# Antibody Fv variants against an actinomycete SCP domain-containing protein

The target is an SCP domain-containing protein from Actinomycetes.

Target sequence: MNSQRSKAGCRAVRANSALQTAAQRHSADMAAKDYFSHTSKDGRTFADRIRAAGYRGSTIGENIAAGQSTASAVMRSWMASSGHRANILNCSFTALGVGHATGGSYGHYWTQDFGG

Starting Fv, numbered sequentially along each chain: VH: EVQLLESGGGLVQPGGSLRLSCAASGFDFDDSPMSWVRQAPGKGLEWVSSIFDDDDSTYYADSVKGRFTISRDNSKNTLYLQMNSLRAEDTAVYYCARLASGRGKKGYATAVWGQGTTVTVSS VL: QAVLTQPASLSASPGASASLTCTLRSGINVGLYNVYWYQQKPGSPPQYLLRYRSDSDKQQGSGVPSRFSGSKDASANAGILLISGLQSEDEADYYCMILLDSKWVFGGGTKLTVL

Predicted starting complex, target first:
């Protein structure tokens, strides 16, 4: 992640515990309830999840993916997608949380939550 | 009841184009990655393409890359496959499919394949 | 080398059991993947039977009898579909599938004959 950001002239993001909690919970929820969406089955948006985990910043973003068995495979997929790549290379972000859960139909569910 | 219904197949000359549609019902289409799988006469199953939550998350078999485009319209619960530059080896029954995932009513995994639509590419 | 290898055919008697194998290519560890199983009868679309990752992470398809079960043989690097109490309607083609980096990869299929 930060290698790609450095190439774009962005500062490195730092791990954030609230974003980590939100991202991990969402990956686990997608795996457990077997769905794939930025919106939880109870109607909460990623902004709602991030706020509920205690993050208070207003600049936020989210990437999700399913089916990739390694972090490097999921990063390749995200960097090949213009919408996902835009989040990774958004220099306004300073904080990151990453979630990964196994289970469900796609076997692996990934979430990146960004804050700035 | 979960249903997938394909349409748009037909006879087409090599080099031609067709657009397949798949009408979905009975599940949360917006929350489901969707796929196309084909089967040539007398042959096994071959995955063609998949689309996830948005159009940027698409995957293609090497045999169709650059010629086929998968898309979806969540407001219409419809999956599409635009097939260009068709070749004789694209002749197959095309199935719309979802992994048997998501909870239907009572939490059971529902098998989700359509009945298929036939594409014949012949001079 | 094929990603998934299935025997082309298998025969078994009514009432017996059939064990259908789906062997993954060296370098792809079966323990990391859901192995999906599909049944297809002549003239019909495929039908989902089940997926198996582990005993705690598996799923039976809607309406699929419990005599169909999934497992893995780690030493053979293979997924297994067991069909017990074979009935004549179990005569069909059986395909395994895994997701490899979100792409579907099918085996070549096994034709099960019930004699």
């Amino acid at each position: 992640m930060n290698s790609q950001r450095s190439k774009a002239g962005c500062r490195a993001v730092r791990a954030n515990s609230a974003l980590q909690t939100a991202a991990q919970r969402h990956s686990a929820d997608m795996a457990a309830k077997d769905y794939f969406s930025h919106t939880s089955k109870d109607g909460r948006t990623f902004a709602d999840r991030i706020r509920a985990a205690g993050y208070r910043g207003s600049t936020i973003g989210e990437n999700i993916a399913a089916g990739q068995s390694t972090a490097s495979a999921v990063m390749r997929s995200w960097m090949a997608s213009s919408g996902h790549r835009a989040n990774i290379l958004n220099c306004s972000f300073t904080a990151l949380g990453v979630g990964h859960a196994t289970g469900g139909s796609y076997g692996h569910y990934w979430t990146q939550d960004f804050g700035g | 009841e979960v249903q997938l219904l394909e349409s748009g197949g037909g006879l087409v000359q090599p080099g031609g184009s067709l657009r397949l549609s798949c009408a979905a019902s009975g599940f949360d289409f917006d929350d489901s990655p969707m796929s196309w799988v084909r089967q040539a006469p007398g042959k096994g199953l071959e995955w063609v393409s998949s689309i996830f939550d948005d159009d940027d998350s698409t995957y293609y078999a090497d045999s169709v890359k650059g010629r086929f485009t998968i898309s979806r319209d969540n407001s219409k619960n419809t999956l599409y496959l635009q097939m260009n530059s068709l070749r004789a080896e694209d002749t197959a029954v095309y199935y719309c499919a979802r992994l048997a995932s998501g909870r239907g009513k009572k939490g059971y995994a529902t098998a989700v394949w359509g009945q298929g639509t036939t594409v014949t590419v012949s001079s | 080398q094929a990603v998934l290898t299935q025997p082309a055919s298998l025969s078994a008697s009514p009432g017996a059991s059939a064990s259908l194998t789906c062997t993954l290519r060296s370098g792809i560890n079966v323990g990391l993947y859901n192995v999906y199983w599909y049944q297809q009868k002549p003239g019909s679309p495929p039908q989902y039977l089940l997926r198996y990752r582990s005993d705690s992470d598996k799923q039976q398809g809607s309406g699929v009898p419990s005599r169909f079960s999934g497992s893995k043989d780690a030493s053979a690097n293979a997924g297994i579909l067991l069909i017990s109490g074979l009935q004549s309607e179990d005569e069909a083609d059986y395909y395994c599938m895994i997701l490899l980096d979100s792409k579907w990869v099918f085996g070549g299929g096994t034709k099960l004959t019930v004699l």

All structures and effects on binding described here are computer predictions, not measurements.

## The VL loops and the edge of CDR-H2

The first design combines VL R53H with VL D101Y and is expected to be a much weaker binder than the starting Fv. In the parent sequence, VL R53 of CDR-L2 rests against target T102 and hydrogen-bonds to the backbone of target G107, while VL D101 of CDR-L3 only grazes target G67, Q68, S69 and A73. Histidine may be too short to keep the hydrogen bond, and tyrosine may crowd its surroundings. The variant cannot be placed reliably on the target, however, and the effects of the two edits cannot be separated. Neither is kept.

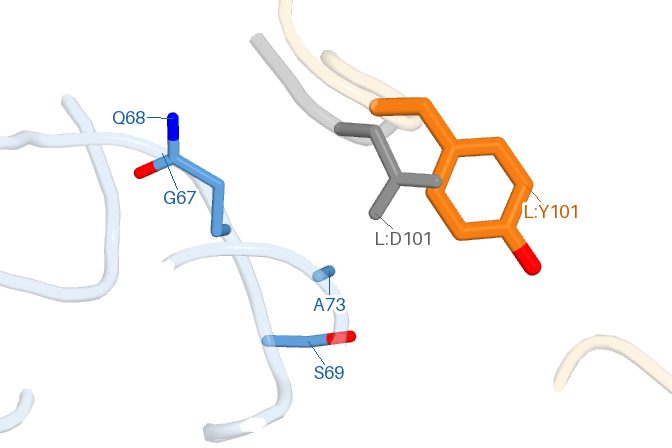
VL D101Y is overlaid on the parent pose, with the old side chain in gray, the new one in orange and target G67, Q68, S69 and A73 in blue. Each close-up shows one of several predicted models, with close polar atoms joined by dashes; only those that persist from model to model count as bonds in the text.

VH D56I, in CDR-H2, is predicted to leave binding about the same. The aspartate has no stable target contact in this background, whereas isoleucine lies against target G83 and H84. The added nonpolar contact brings no evident benefit, and the parent sequence stands.

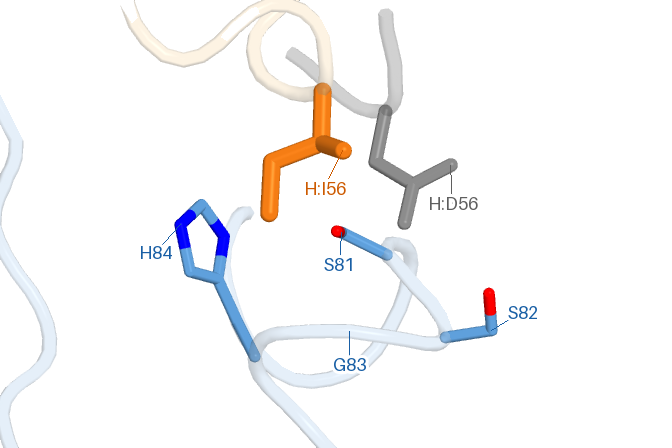
VH D56I is shown beside target S81, S82, G83 and H84.

Together, VL R51K and VL S102G are predicted to impair binding severely. The framework residue VL R51 only brushes target G104 and S105, but VL S102 of CDR-L3 hydrogen-bonds to target Q68 and the backbone of target A66. Glycine removes the hydroxyl and makes the loop more flexible, which is a plausible cause. A contribution from the lysine cannot be excluded, and the model finds no dependable binding mode to inspect. Both edits are dropped.

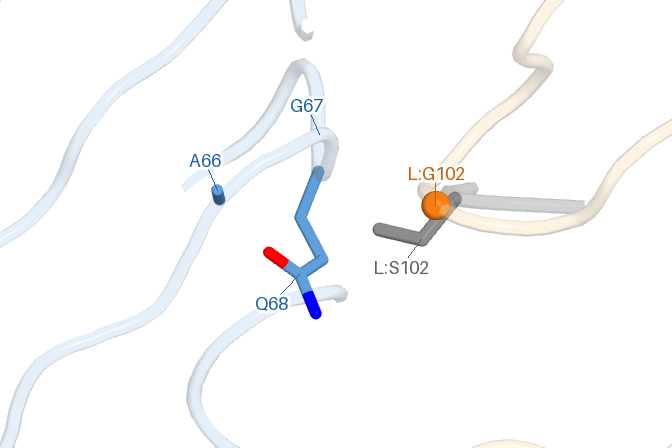
VL S102G is shown with target A66, G67 and Q68.

## Around target F36 and Y106

The design carrying VL Y36T, in CDR-L1, is expected to be a stronger binder. The tyrosine hydrogen-bonds to the backbone of target S105, whereas threonine makes no lasting target contact. Elsewhere, VH D56 comes to rest against target S81. Removing a bulky ring may let the Fv settle differently, although the contacts alone do not explain the gain. This design becomes the parent sequence.

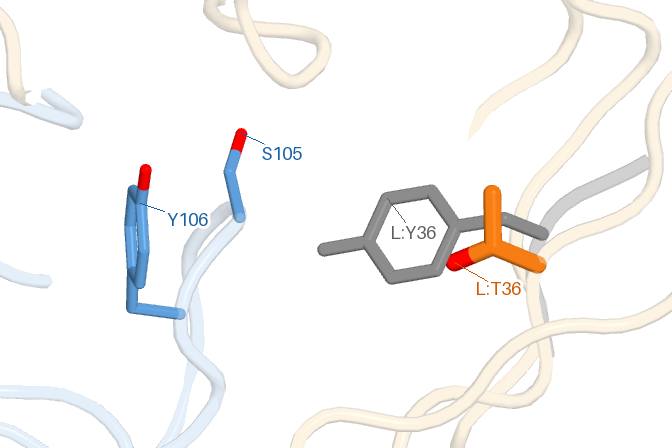
VL Y36T is shown next to target S105 and Y106.

Adding VH F52L and VL L99I is predicted to improve binding. In CDR-H2, leucine keeps the phenylalanine's contacts with target F36 and Y106 and also reaches target A66. In CDR-L3, isoleucine stays against target Y106 and adds target G67.

The surrounding contacts shift as well. VH D53 now meets target F36, VL D101 forms a main-chain hydrogen bond with the backbone of target G67, and VL W104 hydrogen-bonds to target Y106. In exchange, VH D54 loses its hydrogen bond to target H84, and VH D56 loses its contacts with target S81 and S82. The reshaped hydrophobic pair may fit more closely around the target's aromatic rings, but neither edit can be credited alone. Both are carried forward.

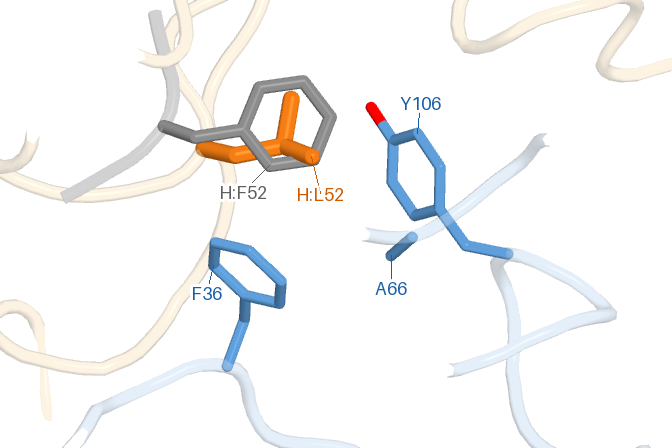
VH F52L is shown among target F36, A66 and Y106.

With VL W104F in CDR-L3, the Fv is expected to be a far weaker binder. Tryptophan hydrogen-bonds to target Y106 in the parent sequence, and the variant yields no trustworthy model of the complex. Phenylalanine lacks the indole NH and fills less space, so an aromatic ring alone appears insufficient here. Tryptophan is retained.

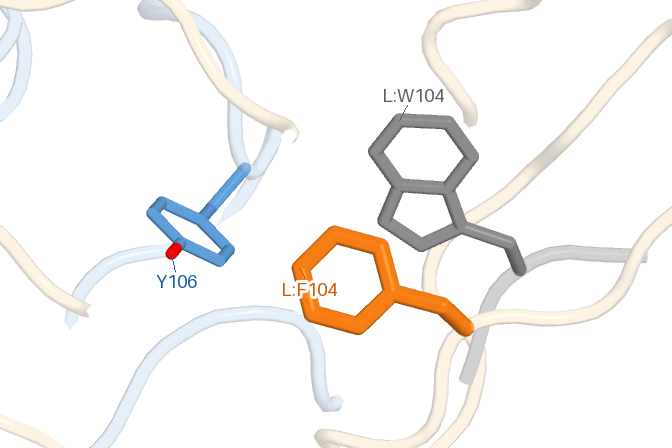
VL W104F is shown with target Y106.

VH D53G, in CDR-H2, is predicted to improve binding. The aspartate sits against target F36, while glycine makes only marginal contact with that ring. Holding a carboxylate against a nonpolar surface costs it hydration, so its removal may outweigh the lost packing. Glycine may also ease the loop into a more favorable shape. The edit joins the parent sequence.

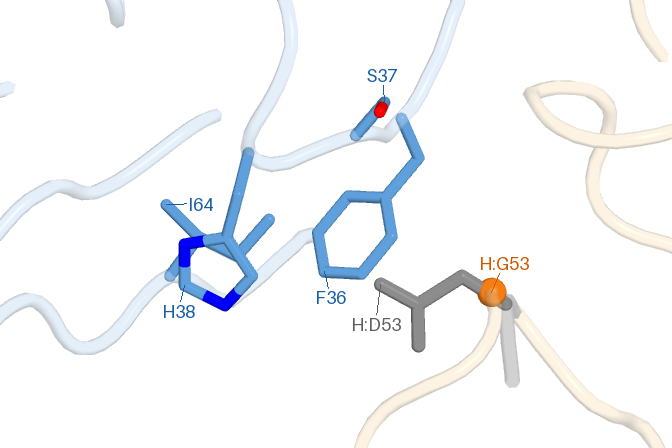
VH D53G is shown near target F36, S37, H38 and I64.

## Polar contacts of CDR-L3 and CDR-H2

The VL S102D design is expected to be a much weaker binder. In the parent sequence, this serine hydrogen-bonds to target Q68 and the backbone of target A66, and its main chain pairs with that of target G67. No reliable complex emerges for the variant. Aspartate is larger and charged, and it cannot donate a hydrogen bond as a hydroxyl does. Along with the earlier design containing VL S102G, this suggests that the site needs a small, neutral donor. Serine stays.

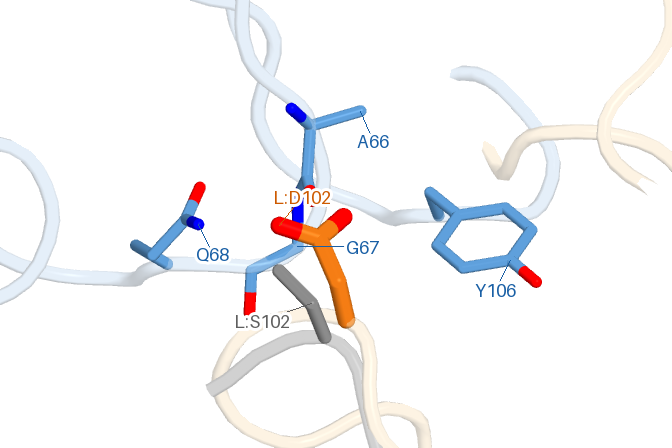
VL S102D is overlaid on the parent pose with target A66, G67, Q68 and Y106.

VH D56N is predicted to impair binding. In the current parent sequence, the aspartate hydrogen-bonds to target S81 and the backbone of target G83, whereas asparagine holds no persistent contact. VH L52 also loses target A66, although VH D55 gains a contact with target I64. The carboxylate may be the better acceptor for this polar patch. Isoleucine was tolerated before these hydrogen bonds had formed, so the value of aspartate seems to depend on the background. The edit is not kept.

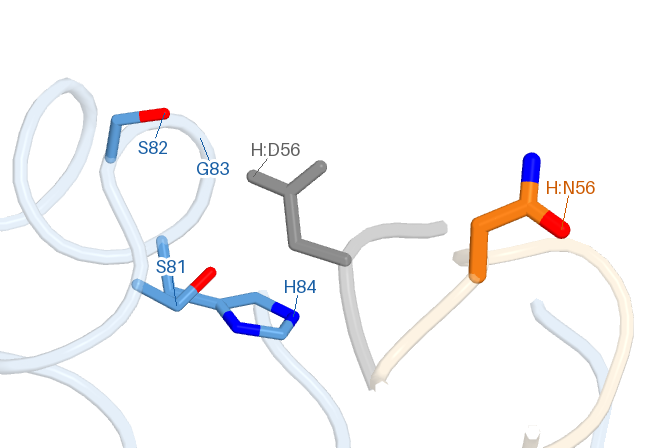
VH D56N is shown with target S81, S82, G83 and H84.

## The target T102–H108 loop and the K33–D34 edge

Pairing VL R53F with VL D57S, both in CDR-L2, gives a design expected to be a weaker binder. Phenylalanine keeps the arginine's contact with target T102 and adds target H108, but it cannot hydrogen-bond to the backbone of target G107. VL D57 skims target G103 and G104, and serine skims only G103. Elsewhere, VL R51 gains a salt bridge with target D34, while VH L52 parts from target A66. The hydrogen bonds from VH D56 to target S81 and from VL N34 to the target S105 backbone also disappear. This design alone does not show which edit is responsible, and neither is adopted.

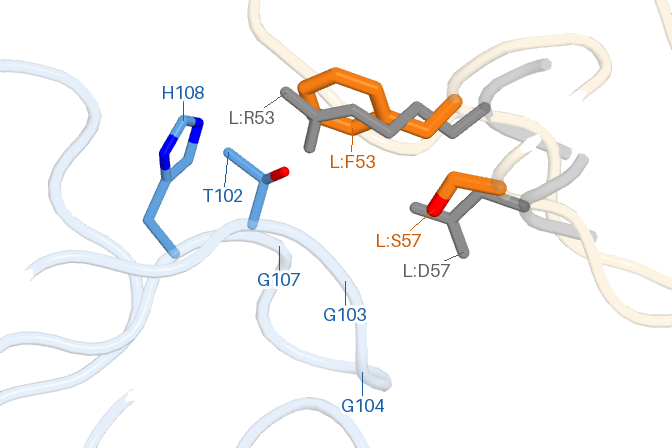
VL R53F and VL D57S are shown with target T102, G103, G104, G107 and H108.

In CDR-H3, VH G102Y is predicted to impair binding. Glycine scarcely reaches target K33, whereas tyrosine lies against it. That added contact does not account for the result, but the loop may rely on glycine's small size or backbone freedom. The parent sequence is unchanged.

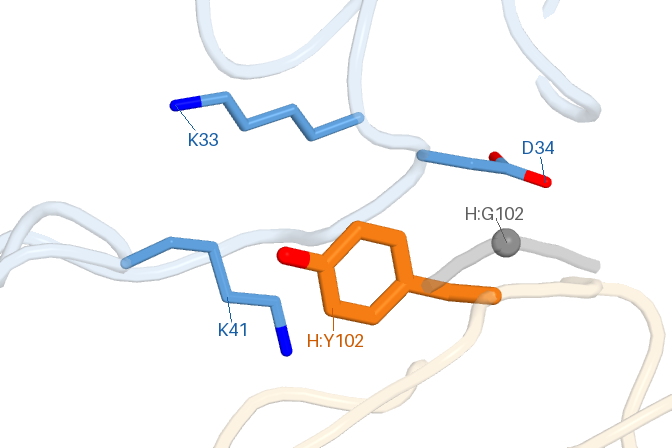
VH G102Y is shown near target K33, D34 and K41.

VL D57S on its own is predicted to have little effect on binding. As before, glancing contact with target G103 and G104 shrinks to G103, and VL R51 gains the salt bridge with target D34. The loss in the paired design therefore probably comes from VL R53F, consistent with a role for the arginine's hydrogen bond to target G107. VL D57S is not carried forward.

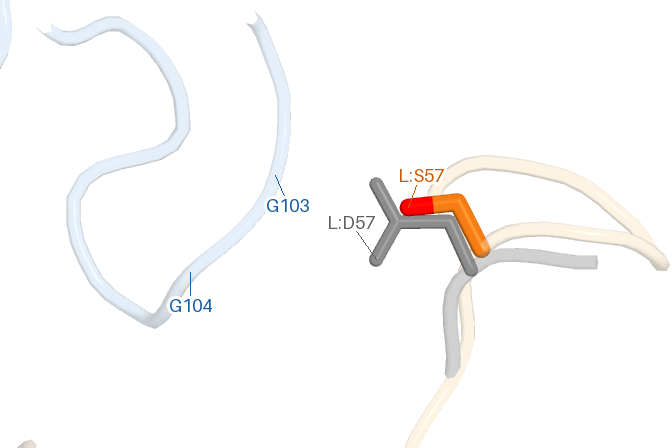
VL D57S is shown beside target G103 and G104.

The design with VH A100I, in CDR-H3, is expected to be a weaker binder. Alanine lightly contacts target D34 and S105. Isoleucine presses against target D34, and VL R51 loses its hydrogen bond to the backbone of target G104. A branched nonpolar group is probably a poor neighbor for the carboxylate and may disturb the adjacent contacts. Alanine is retained.

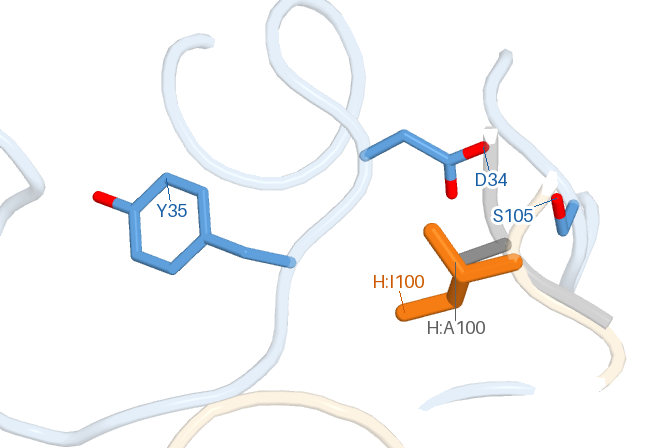
VH A100I is shown with target D34, Y35 and S105.

The framework edit VL R51W is predicted to impair binding. Arginine both lies against target G104 and hydrogen-bonds to its backbone. Tryptophan covers target G104 and S105 but does not form that bond. Broader packing apparently fails to replace a flexible donor at this glycine-rich loop, and the edit is set aside.

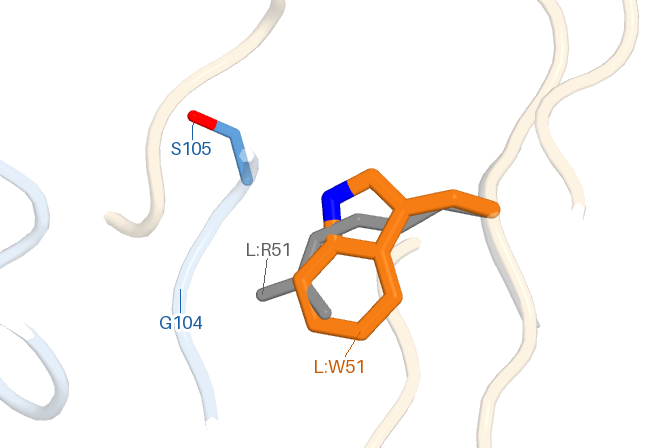
VL R51W is shown next to target G104 and S105.

## CDR-L3 at target G67

With VL D101I, the design is expected to be a far weaker binder. The main chain of VL D101 hydrogen-bonds to that of target G67, whereas isoleucine only grazes target G67, Q68 and S77. VL I99 also loses target G67, and VH D56 loses its hydrogen bond to target S81, although the VH G102 backbone gains one to target D34. Because the bond lost at the edited position involves only backbone atoms, the β-branched side chain probably acts by changing the shape or placement of CDR-L3. The parent sequence is kept.

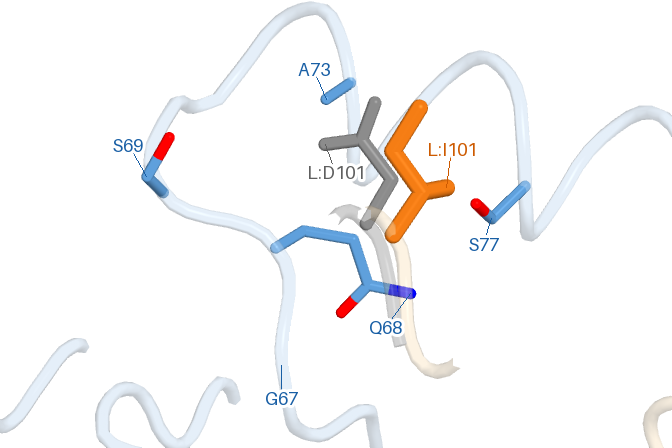
VL D101I is shown with target G67, Q68, S69, A73 and S77.

## The whole interface

The best design in the series carries VH F52L, VH D53G, VL Y36T and VL L99I. It is expected to be a much stronger binder than the starting Fv, and its interface is modelled with confidence.

Final sequence: VH: EVQLLESGGGLVQPGGSLRLSCAASGFDFDDSPMSWVRQAPGKGLEWVSSILGDDDSTYYADSVKGRFTISRDNSKNTLYLQMNSLRAEDTAVYYCARLASGRGKKGYATAVWGQGTTVTVSS VL: QAVLTQPASLSASPGASASLTCTLRSGINVGLYNVTWYQQKPGSPPQYLLRYRSDSDKQQGSGVPSRFSGSKDASANAGILLISGLQSEDEADYYCMIILDSKWVFGGGTKLTVL

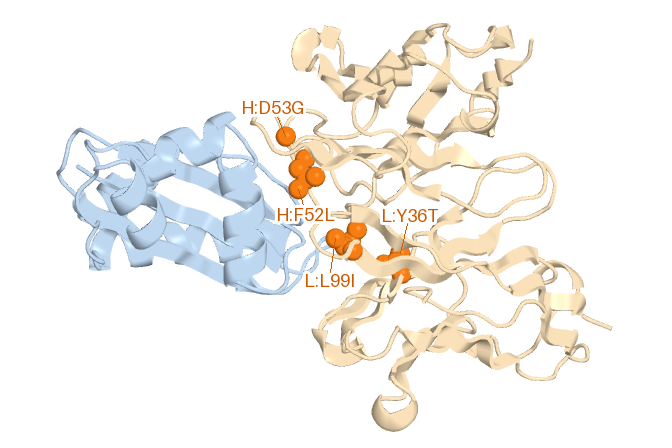
The final complex is shown with the target in pale blue, the Fv in pale orange and the side chains that differ from the start as orange spheres.

The predictions favor a hydrophobic center over target F36 and Y106, built from VH P33, VH L52, VH L99 and VL I99, with VL W104 hydrogen-bonding to target Y106. The aliphatic residues at VH 52 and VL 99 are supported only as a pair. Nearby, smaller residues are preferred: glycine over aspartate at VH 53, and threonine over tyrosine at VL 36.

Around this center, the favored binder makes hydrogen bonds to the target's backbone. VL D101 and VL S102 hold CDR-L3 along target A66–Q68, while VL N34, VL R51 and VL R53 engage the target T102–H108 loop. Aspartate is preferred to asparagine at VH 56 once it reaches target S81 and G83. VH D28 and VH D31 form modelled salt bridges with target K41, although no edit tests them.

The predictions argue most strongly against disturbing VL D101, VL S102 or VL W104. They also disfavor bulky residues at VH A100 and VH G102, and aromatic replacements for VL R51 and probably VL R53, where extra packing comes at the expense of a hydrogen bond.